# Antibody substitutions against an Actinomycetota phosphatase-domain protein

The target is a tyrosine-specific protein phosphatase domain-containing protein from Actinomycetota. The modeled site is mostly helical, with adjoining loops, and mixes nonpolar, polar and charged side chains.

Target sequence: MAPRLRGKWALGITPRNFTWILKDKLAICERPGGVGDSHRRVRRQEEIIWLRENGFGCVISIIAAPHNLHNYDELQLPYRHRPFNTEHPDPYLKALYTEIRELLNHGTKLLVHSEELGDRIIGVMGGYIRWAGLVDDPTQAIQVTERIAGRQLDPFAREIIMRAKEI

Starting antibody Fv: VH: EVQLVQSGAEVKKPGASVKVSCKASGYNITKRFMHWVRQAPGQGLEWIGGILPKFDIPFYRRKFQGRVTMTADTSTSTVYMELSSLRSEDTAVYYCARLYTPADPDEHYWGQGTLVTVSS VL: DVQVTQSPSSLSASVGDRVTITCRSSQSLQFYKGVYILSWYLHKPGKAPQLLIYEASNRASGVPDRFSGSGSGTDFTLTISSLQPEDFATYYCQQYLRIPVTFGQGTKVEIK

Co-folded model of the target and the binder:
Amino acid sequence: MAPRLRGKWALGITPRNFTWILKDKLAICERPGGVGDSHRRVRRQEEIIWLRENGFGCVISIIAAPHNLHNYDELQLPYRHRPFNTEHPDPYLKALYTEIRELLNHGTKLLVHSEELGDRIIGVMGGYIRWAGLVDDPTQAIQVTERIAGRQLDPFAREIIMRAKEI
Amino acid sequence: EVQLVQSGAEVKKPGASVKVSCKASGYNITKRFMHWVRQAPGQGLEWIGGILPKFDIPFYRRKFQGRVTMTADTSTSTVYMELSSLRSEDTAVYYCARLYTPADPDEHYWGQGTLVTVSS
Amino acid sequence: DVQVTQSPSSLSASVGDRVTITCRSSQSLQFYKGVYILSWYLHKPGKAPQLLIYEASNRASGVPDRFSGSGSGTDFTLTISSLQPEDFATYYCQQYLRIPVTFGQGTKVEIK
Repeated sequence: MAPRLRGKWALGITPRNFTWILKDKLAICERPGGVGDSHRRVRRQEEIIWLRENGFGCVISIIAAPHNLHNYDELQLPYRHRPFNTEHPDPYLKALYTEIRELLNHGTKLLVHSEELGDRIIGVMGGYIRWAGLVDDPTQAIQVTERIAGRQLDPFAREIIMRAKEI
Repeated sequence: EVQLVQSGAEVKKPGASVKVSCKASGYNITKRFMHWVRQAPGQGLEWIGGILPKFDIPFYRRKFQGRVTMTADTSTSTVYMELSSLRSEDTAVYYCARLYTPADPDEHYWGQGTLVTVSS
Repeated sequence: DVQVTQSPSSLSASVGDRVTITCRSSQSLQFYKGVYILSWYLHKPGKAPQLLIYEASNRASGVPDRFSGSGSGTDFTLTISSLQPEDFATYYCQQYLRIPVTFGQGTKVEIK
């Protein structure tokens, strides 16, 4: 049985900027509970409950610090901490993409989150789309990723997608 | 060899709908956009939209949003475009196409075209 | 949205003439260094459009040497070095760097 807070808030609330990358399989969002001055412990718990109750089986956090990740253990939602490596991004991305593919192949509904929903996580997801062979063409992968994000991508995000086949 | 074969010509009344099919052979439709382009009499080429079946999310030109639906049936390698609330200005030849991309520069194909005539 | 605009809208020419058609984009069409996602099509009534030039300057397979493309950034040119009887058609530039895909309004090349 989930913790008592779960019993009060059986459905939870949707995380901020929740976005499907692959419908019903892979999603992204902001760090549960938000960032900066608006961060709230109760909101974080409600957002994690929502993920669990909506069938997410794993969370991958790419944030640098592991602060508050123990809340996933408390609410019985499996998580993994994979801090983004800015110095050696390609070996990092290969490992991350391999892990994402393995989880999805086993039927695990997956959420990946960063601190904010910025161009880094969007570019990482666009790179996955191409790396995994869902979209082979870099132009089409960028176009799909921009449509999902609702904006044009910065050079960093575009570069990840453009070199995805080399990862 | 890739071939795109479209359904035959249609005559429709204003307010009706039309659904044009585009069957692909030698082509994996799950990993590539299929585009729809039309040409009305005396007009230029006009992109309507496209679909990438793996994402189950089509992309439509804004002027067609709300009137067009694009779908795919991967089991039959067929893509469909349905245009509703037809008007006389929708009279055109409708093409399905796999457009040029940097990854496969020699892999571009057009269907033979489907004439849709909307008249009272 | 990215707009592409052709000039001229029509022209009259004789067999053997050199024909030049221009296309201007509202935004740069650069995908990465030296690569511009602009295509040129030939279109005749009753036929599917035929790709002539991709990436601004590359001839598609089977396209005769008399067709060439040039340009960069926002300004592009299609040149037919010696017009042949089969070249009387309407020509379109087309960008595919961004969705929606957009075509120029077309250039009709007619017999003088």

Numbering runs sequentially along each chain. All structures and binding effects here are computed, and none has been tested experimentally. Each design is compared with the working design, the best so far.

## Heavy-chain Ala103Ser

What does adding a hydroxyl in CDR-H3 do?

Result: Ala103Ser is predicted to improve binding and enters the working design. Serine keeps alanine's backbone hydrogen bond to target Asp137 and adds a side-chain bond to it. Pairing a hydroxyl with this carboxylate probably explains the gain.

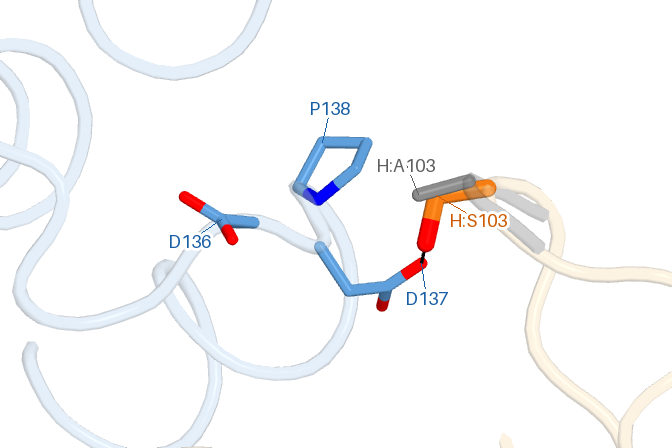
Heavy-chain Ala103Ser near target Asp137, with the old side chain gray, the new one orange and target residues blue. The close-ups each come from a single predicted structure, whose polar contacts are dashed; the discussion ignores those that don't recur across predictions.

## Heavy-chain Phe33Pro

How does proline fare in CDR-H1?

Result: Computed binding goes down sharply, so phenylalanine stays. Its ring rests against target Gln140 and Val144, whereas the proline design cannot be placed reliably. Proline lacks an amide hydrogen and restricts the backbone, which may disturb the loop.

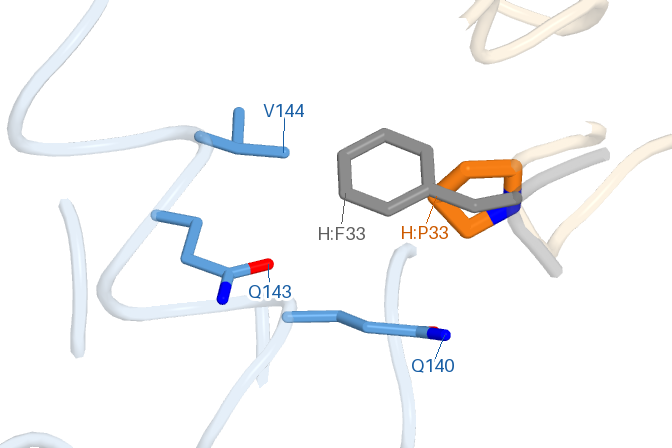
Heavy-chain Phe33Pro with target Gln140, Gln143 and Val144.

## Light-chain Phe31Arg

What if a positive charge replaces this CDR-L1 ring?

Result: The substitution is expected to reduce affinity greatly and is dropped. Phenylalanine lies against target Pro138, Thr139, Ile142 and Met162. Arginine yields no dependable model of the complex, plausibly because its charge suits this largely nonpolar patch poorly.

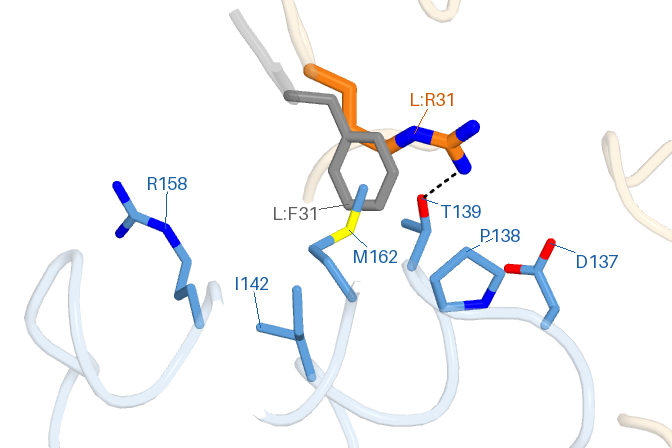
Light-chain Phe31Arg with target Pro138, Thr139, Ile142 and Met162.

## Heavy-chain Phe55Gln

How does a polar amide compare with phenylalanine in CDR-H2?

Result: Glutamine is predicted to impair binding severely and is not kept. Phenylalanine meets a hydrophobic cluster of target Leu22, Ile129, Leu134, Val135 and Val144. The new design's placement is uncertain, but an amide would likely find few hydrogen-bond partners there.

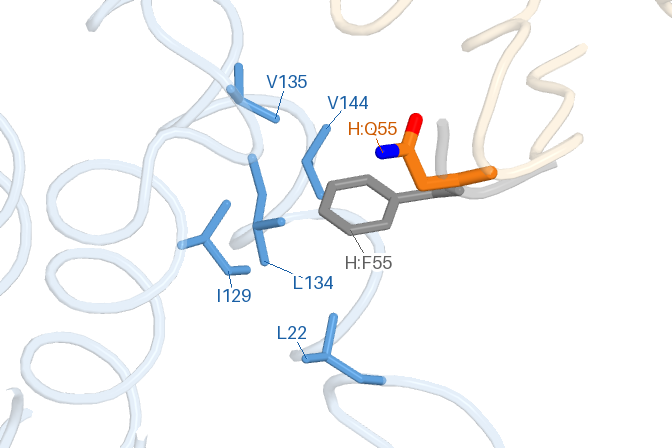
Heavy-chain Phe55Gln, laid onto the earlier design's pose, with target Leu22, Ile129, Leu134 and Val135.

## Heavy-chain Pro102Val

What happens when valine replaces proline in CDR-H3?

Result: Computed binding goes up, and Val102 is carried forward. Proline touches target Thr139, while valine contacts target Pro138 and forms a backbone hydrogen bond to Asp137. The amide hydrogen that valine supplies probably makes this bond possible.

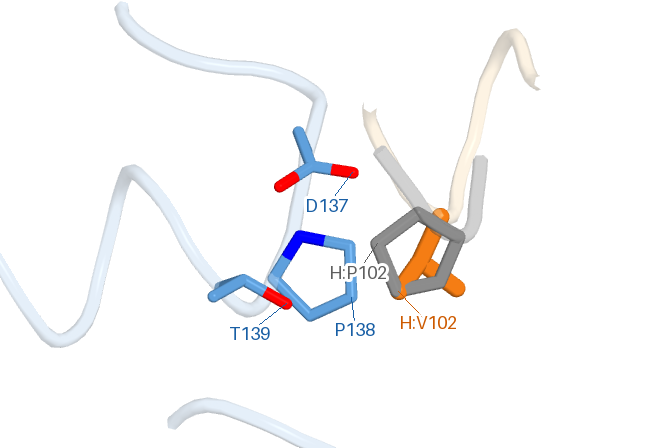
Heavy-chain Pro102Val with target Asp137, Pro138 and Thr139.

## Heavy-chain Phe33Ile

What does a branched aliphatic side chain do in CDR-H1?

Result: Isoleucine is expected to enhance affinity and joins the working design. It keeps the contact with target Gln140 and adds a backbone hydrogen bond to it, while heavy-chain Leu52 takes over the contact with target Val144. A smaller side chain, without proline's constraints, may let the backbone settle closer.

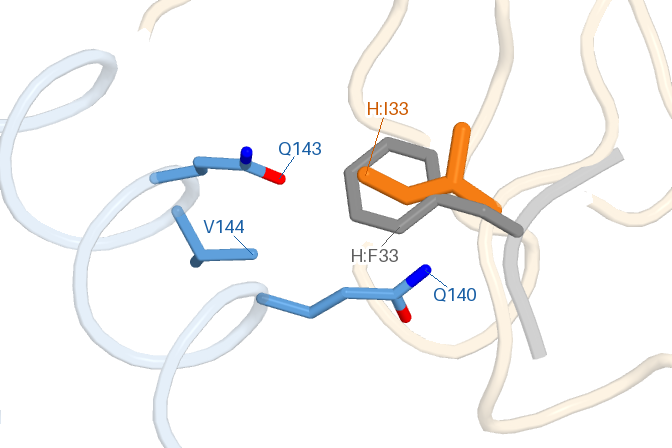
Heavy-chain Phe33Ile with target Gln140, Gln143 and Val144.

## Light-chain Tyr32Phe

What follows from removing this CDR-L1 hydroxyl?

Result: Computed binding is about the same, so tyrosine stays. Either ring leans on target Met162, suggesting that the hydroxyl contributes little.

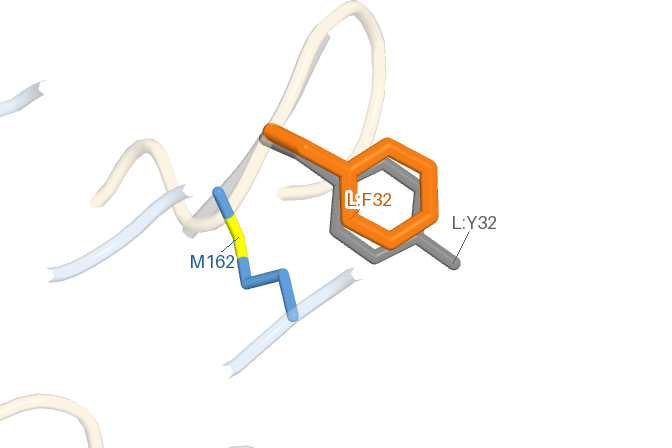
Light-chain Tyr32Phe with target Met162.

## Heavy-chain Ser103Thr

How does an extra methyl group affect this CDR-H3 position?

Result: Predicted affinity is essentially unchanged, and serine remains. Both residues form backbone and side-chain hydrogen bonds to target Asp137, so their shared hydroxyl appears to be what counts.

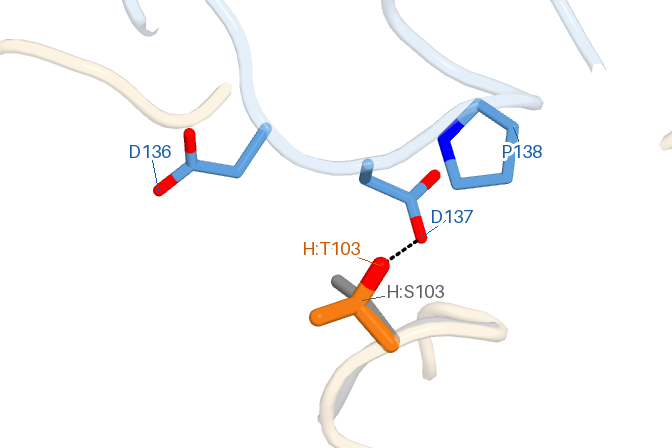
Heavy-chain Ser103Thr with target Asp136, Asp137 and Pro138.

## Heavy-chain Phe55Val

What if this CDR-H2 side chain becomes smaller but stays nonpolar?

Result: Computed binding holds roughly level, and the working design keeps phenylalanine. The ring reaches target Leu22, Ile129, Leu134 and Val135, whereas valine only grazes Leu134. Heavy-chain Leu52 shifts from target Val144 to Val135, but the contacts do not fully explain why so much lost packing is tolerated.

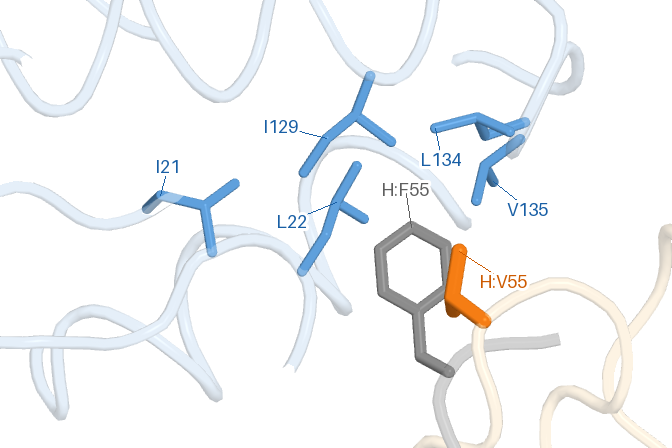
Heavy-chain Phe55Val with target Leu22, Ile129, Leu134 and Val135.

## Heavy-chain Phe55Tyr

What if the same ring gains a hydroxyl?

Result: Tyrosine is predicted to impair binding and is set aside. Of phenylalanine's partners it keeps only target Leu134. Nearby contacts also rearrange, with heavy-chain Ile57 leaving target Arg147 and Ile148. As with glutamine, a polar group seems ill suited to the hydrophobic cluster.

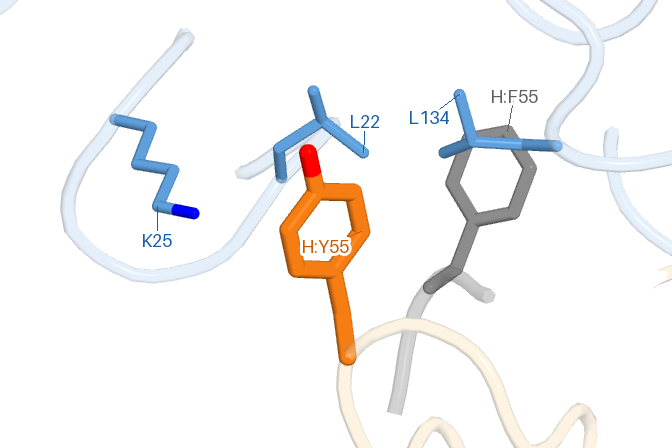
Heavy-chain Phe55Tyr, with the old binder laid onto the new pose, near target Leu22, Lys25 and Leu134.

## Heavy-chain Leu52Trp

How does a large aromatic side chain fare at this CDR-H2 position?

Result: Computed binding goes down steeply, so leucine stays. Tryptophan keeps leucine's contact with target Val144 and also reaches Val135 and Gln140. However, heavy-chain Ile33 loses its hydrogen bond to target Gln140, and heavy-chain Phe55 loses target Ile129. The added bulk probably displaces its neighbors.

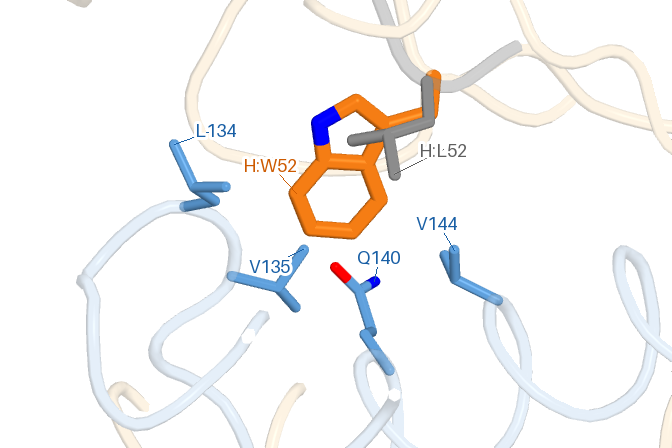
Heavy-chain Leu52Trp with target Val135, Gln140 and Val144.

## Light-chain Arg98Ser

What does a short, neutral side chain do in CDR-L3?

Result: Serine is expected to reduce affinity and is not adopted. Arginine forms a salt bridge with target Glu146, while serine merely brushes target Gln143. The bridge apparently outweighs any repulsion from nearby target Arg158.

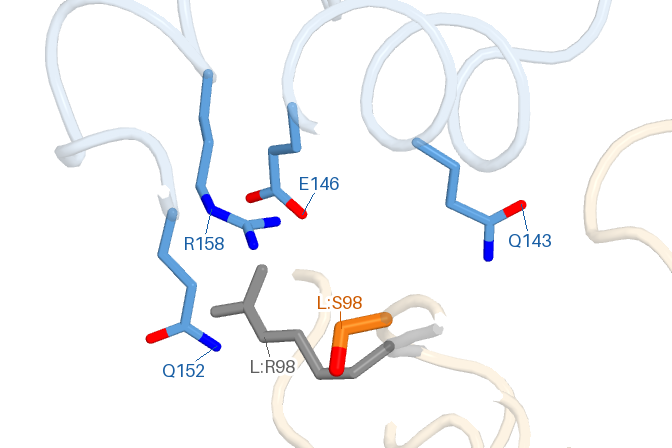
Light-chain Arg98Ser with target Gln143, Glu146 and Arg158.

## Heavy-chain Phe59Gln

What happens when glutamine replaces this CDR-H2 ring?

Result: The substitution is predicted to impair binding greatly, and phenylalanine remains. Both residues contact target Arg147, but glutamine loses target Val144, as does heavy-chain Leu52. Nonpolar cover over that valine is likely important here.

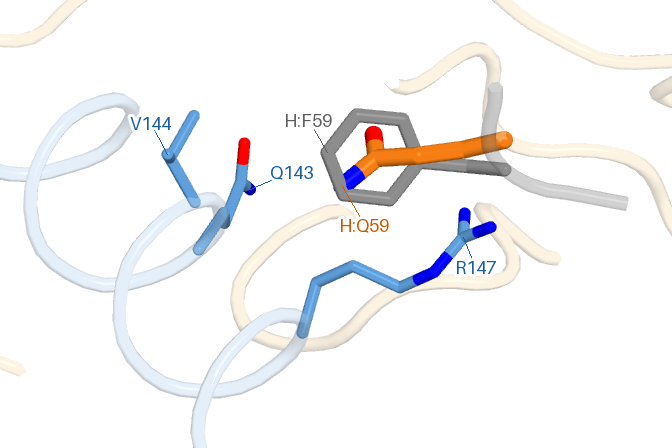
Heavy-chain Phe59Gln with target Gln143, Val144 and Arg147.

## Light-chain Phe31Leu

How does leucine compare with phenylalanine in CDR-L1?

Result: Expected affinity stays about level, so the working design is unchanged. Leucine retains target Met162 but gives up Pro138, Thr139 and Ile142. Taken with the arginine design, this suggests that nonpolar character matters more than the ring's full reach.

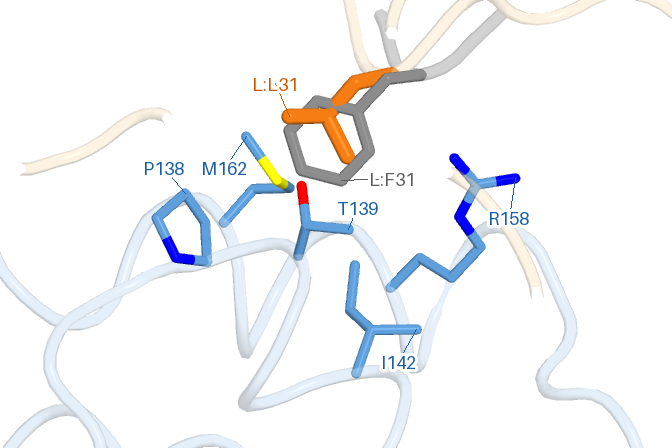
Light-chain Phe31Leu with target Pro138, Thr139, Ile142 and Met162.

## Heavy-chain Phe55Leu

How does the same exchange fare in CDR-H2?

Result: Leucine is predicted to improve binding and is kept. It contacts only target Ile129, where phenylalanine also meets Leu22, Leu134 and Val135. Contacts alone do not explain the gain, though a medium-sized nonpolar side chain may fit with less strain.

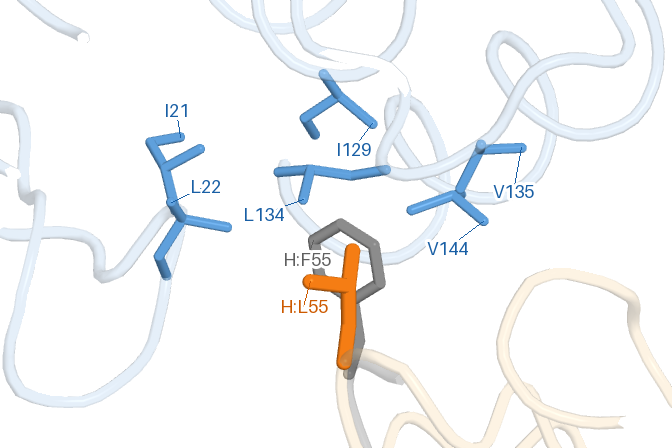
Heavy-chain Phe55Leu with target Leu22, Ile129, Leu134 and Val135.

## Heavy-chain Phe33Ile, Phe55Leu, Pro102Val and Ala103Ser together

The best design overall carries these four substitutions. Its computed binding is far above that of the starting antibody, and its interface is modeled with confidence.

Final sequence: VH: EVQLVQSGAEVKKPGASVKVSCKASGYNITKRIMHWVRQAPGQGLEWIGGILPKLDIPFYRRKFQGRVTMTADTSTSTVYMELSSLRSEDTAVYYCARLYTVSDPDEHYWGQGTLVTVSS VL: DVQVTQSPSSLSASVGDRVTITCRSSQSLQFYKGVYILSWYLHKPGKAPQLLIYEASNRASGVPDRFSGSGSGTDFTLTISSLQPEDFATYYCQQYLRIPVTFGQGTKVEIK

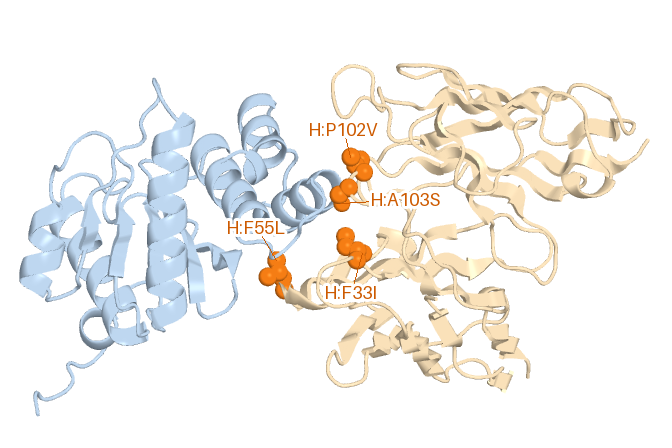
The whole final complex, with the target pale blue, the antibody pale orange and side chains that differ from the start as orange spheres.

## What does this target want from a binder?

In the heavy chain, the predictions favor hydrogen-bond donors facing target Asp137: a free backbone amide at position 102 and serine or threonine at 103. They favor isoleucine at heavy-chain 33, beside target Gln140, and heavy-chain Leu52 and Phe59 over target Val144. At heavy-chain 55 they prefer a nonpolar side chain, with leucine ahead of phenylalanine and valine.

In the light chain, they favor phenylalanine or leucine at 31 and accept tyrosine or phenylalanine at 32, both positions lying against target Met162. Arginine is preferred at light-chain 98, opposite target Glu146.

The predictions argue against proline at heavy-chain 33, tryptophan at heavy-chain 52, polar groups at heavy-chain 55 or 59, and arginine at light-chain 31. Overall, they reward matching the local chemistry and leaving room for neighbors more than simply adding contacts.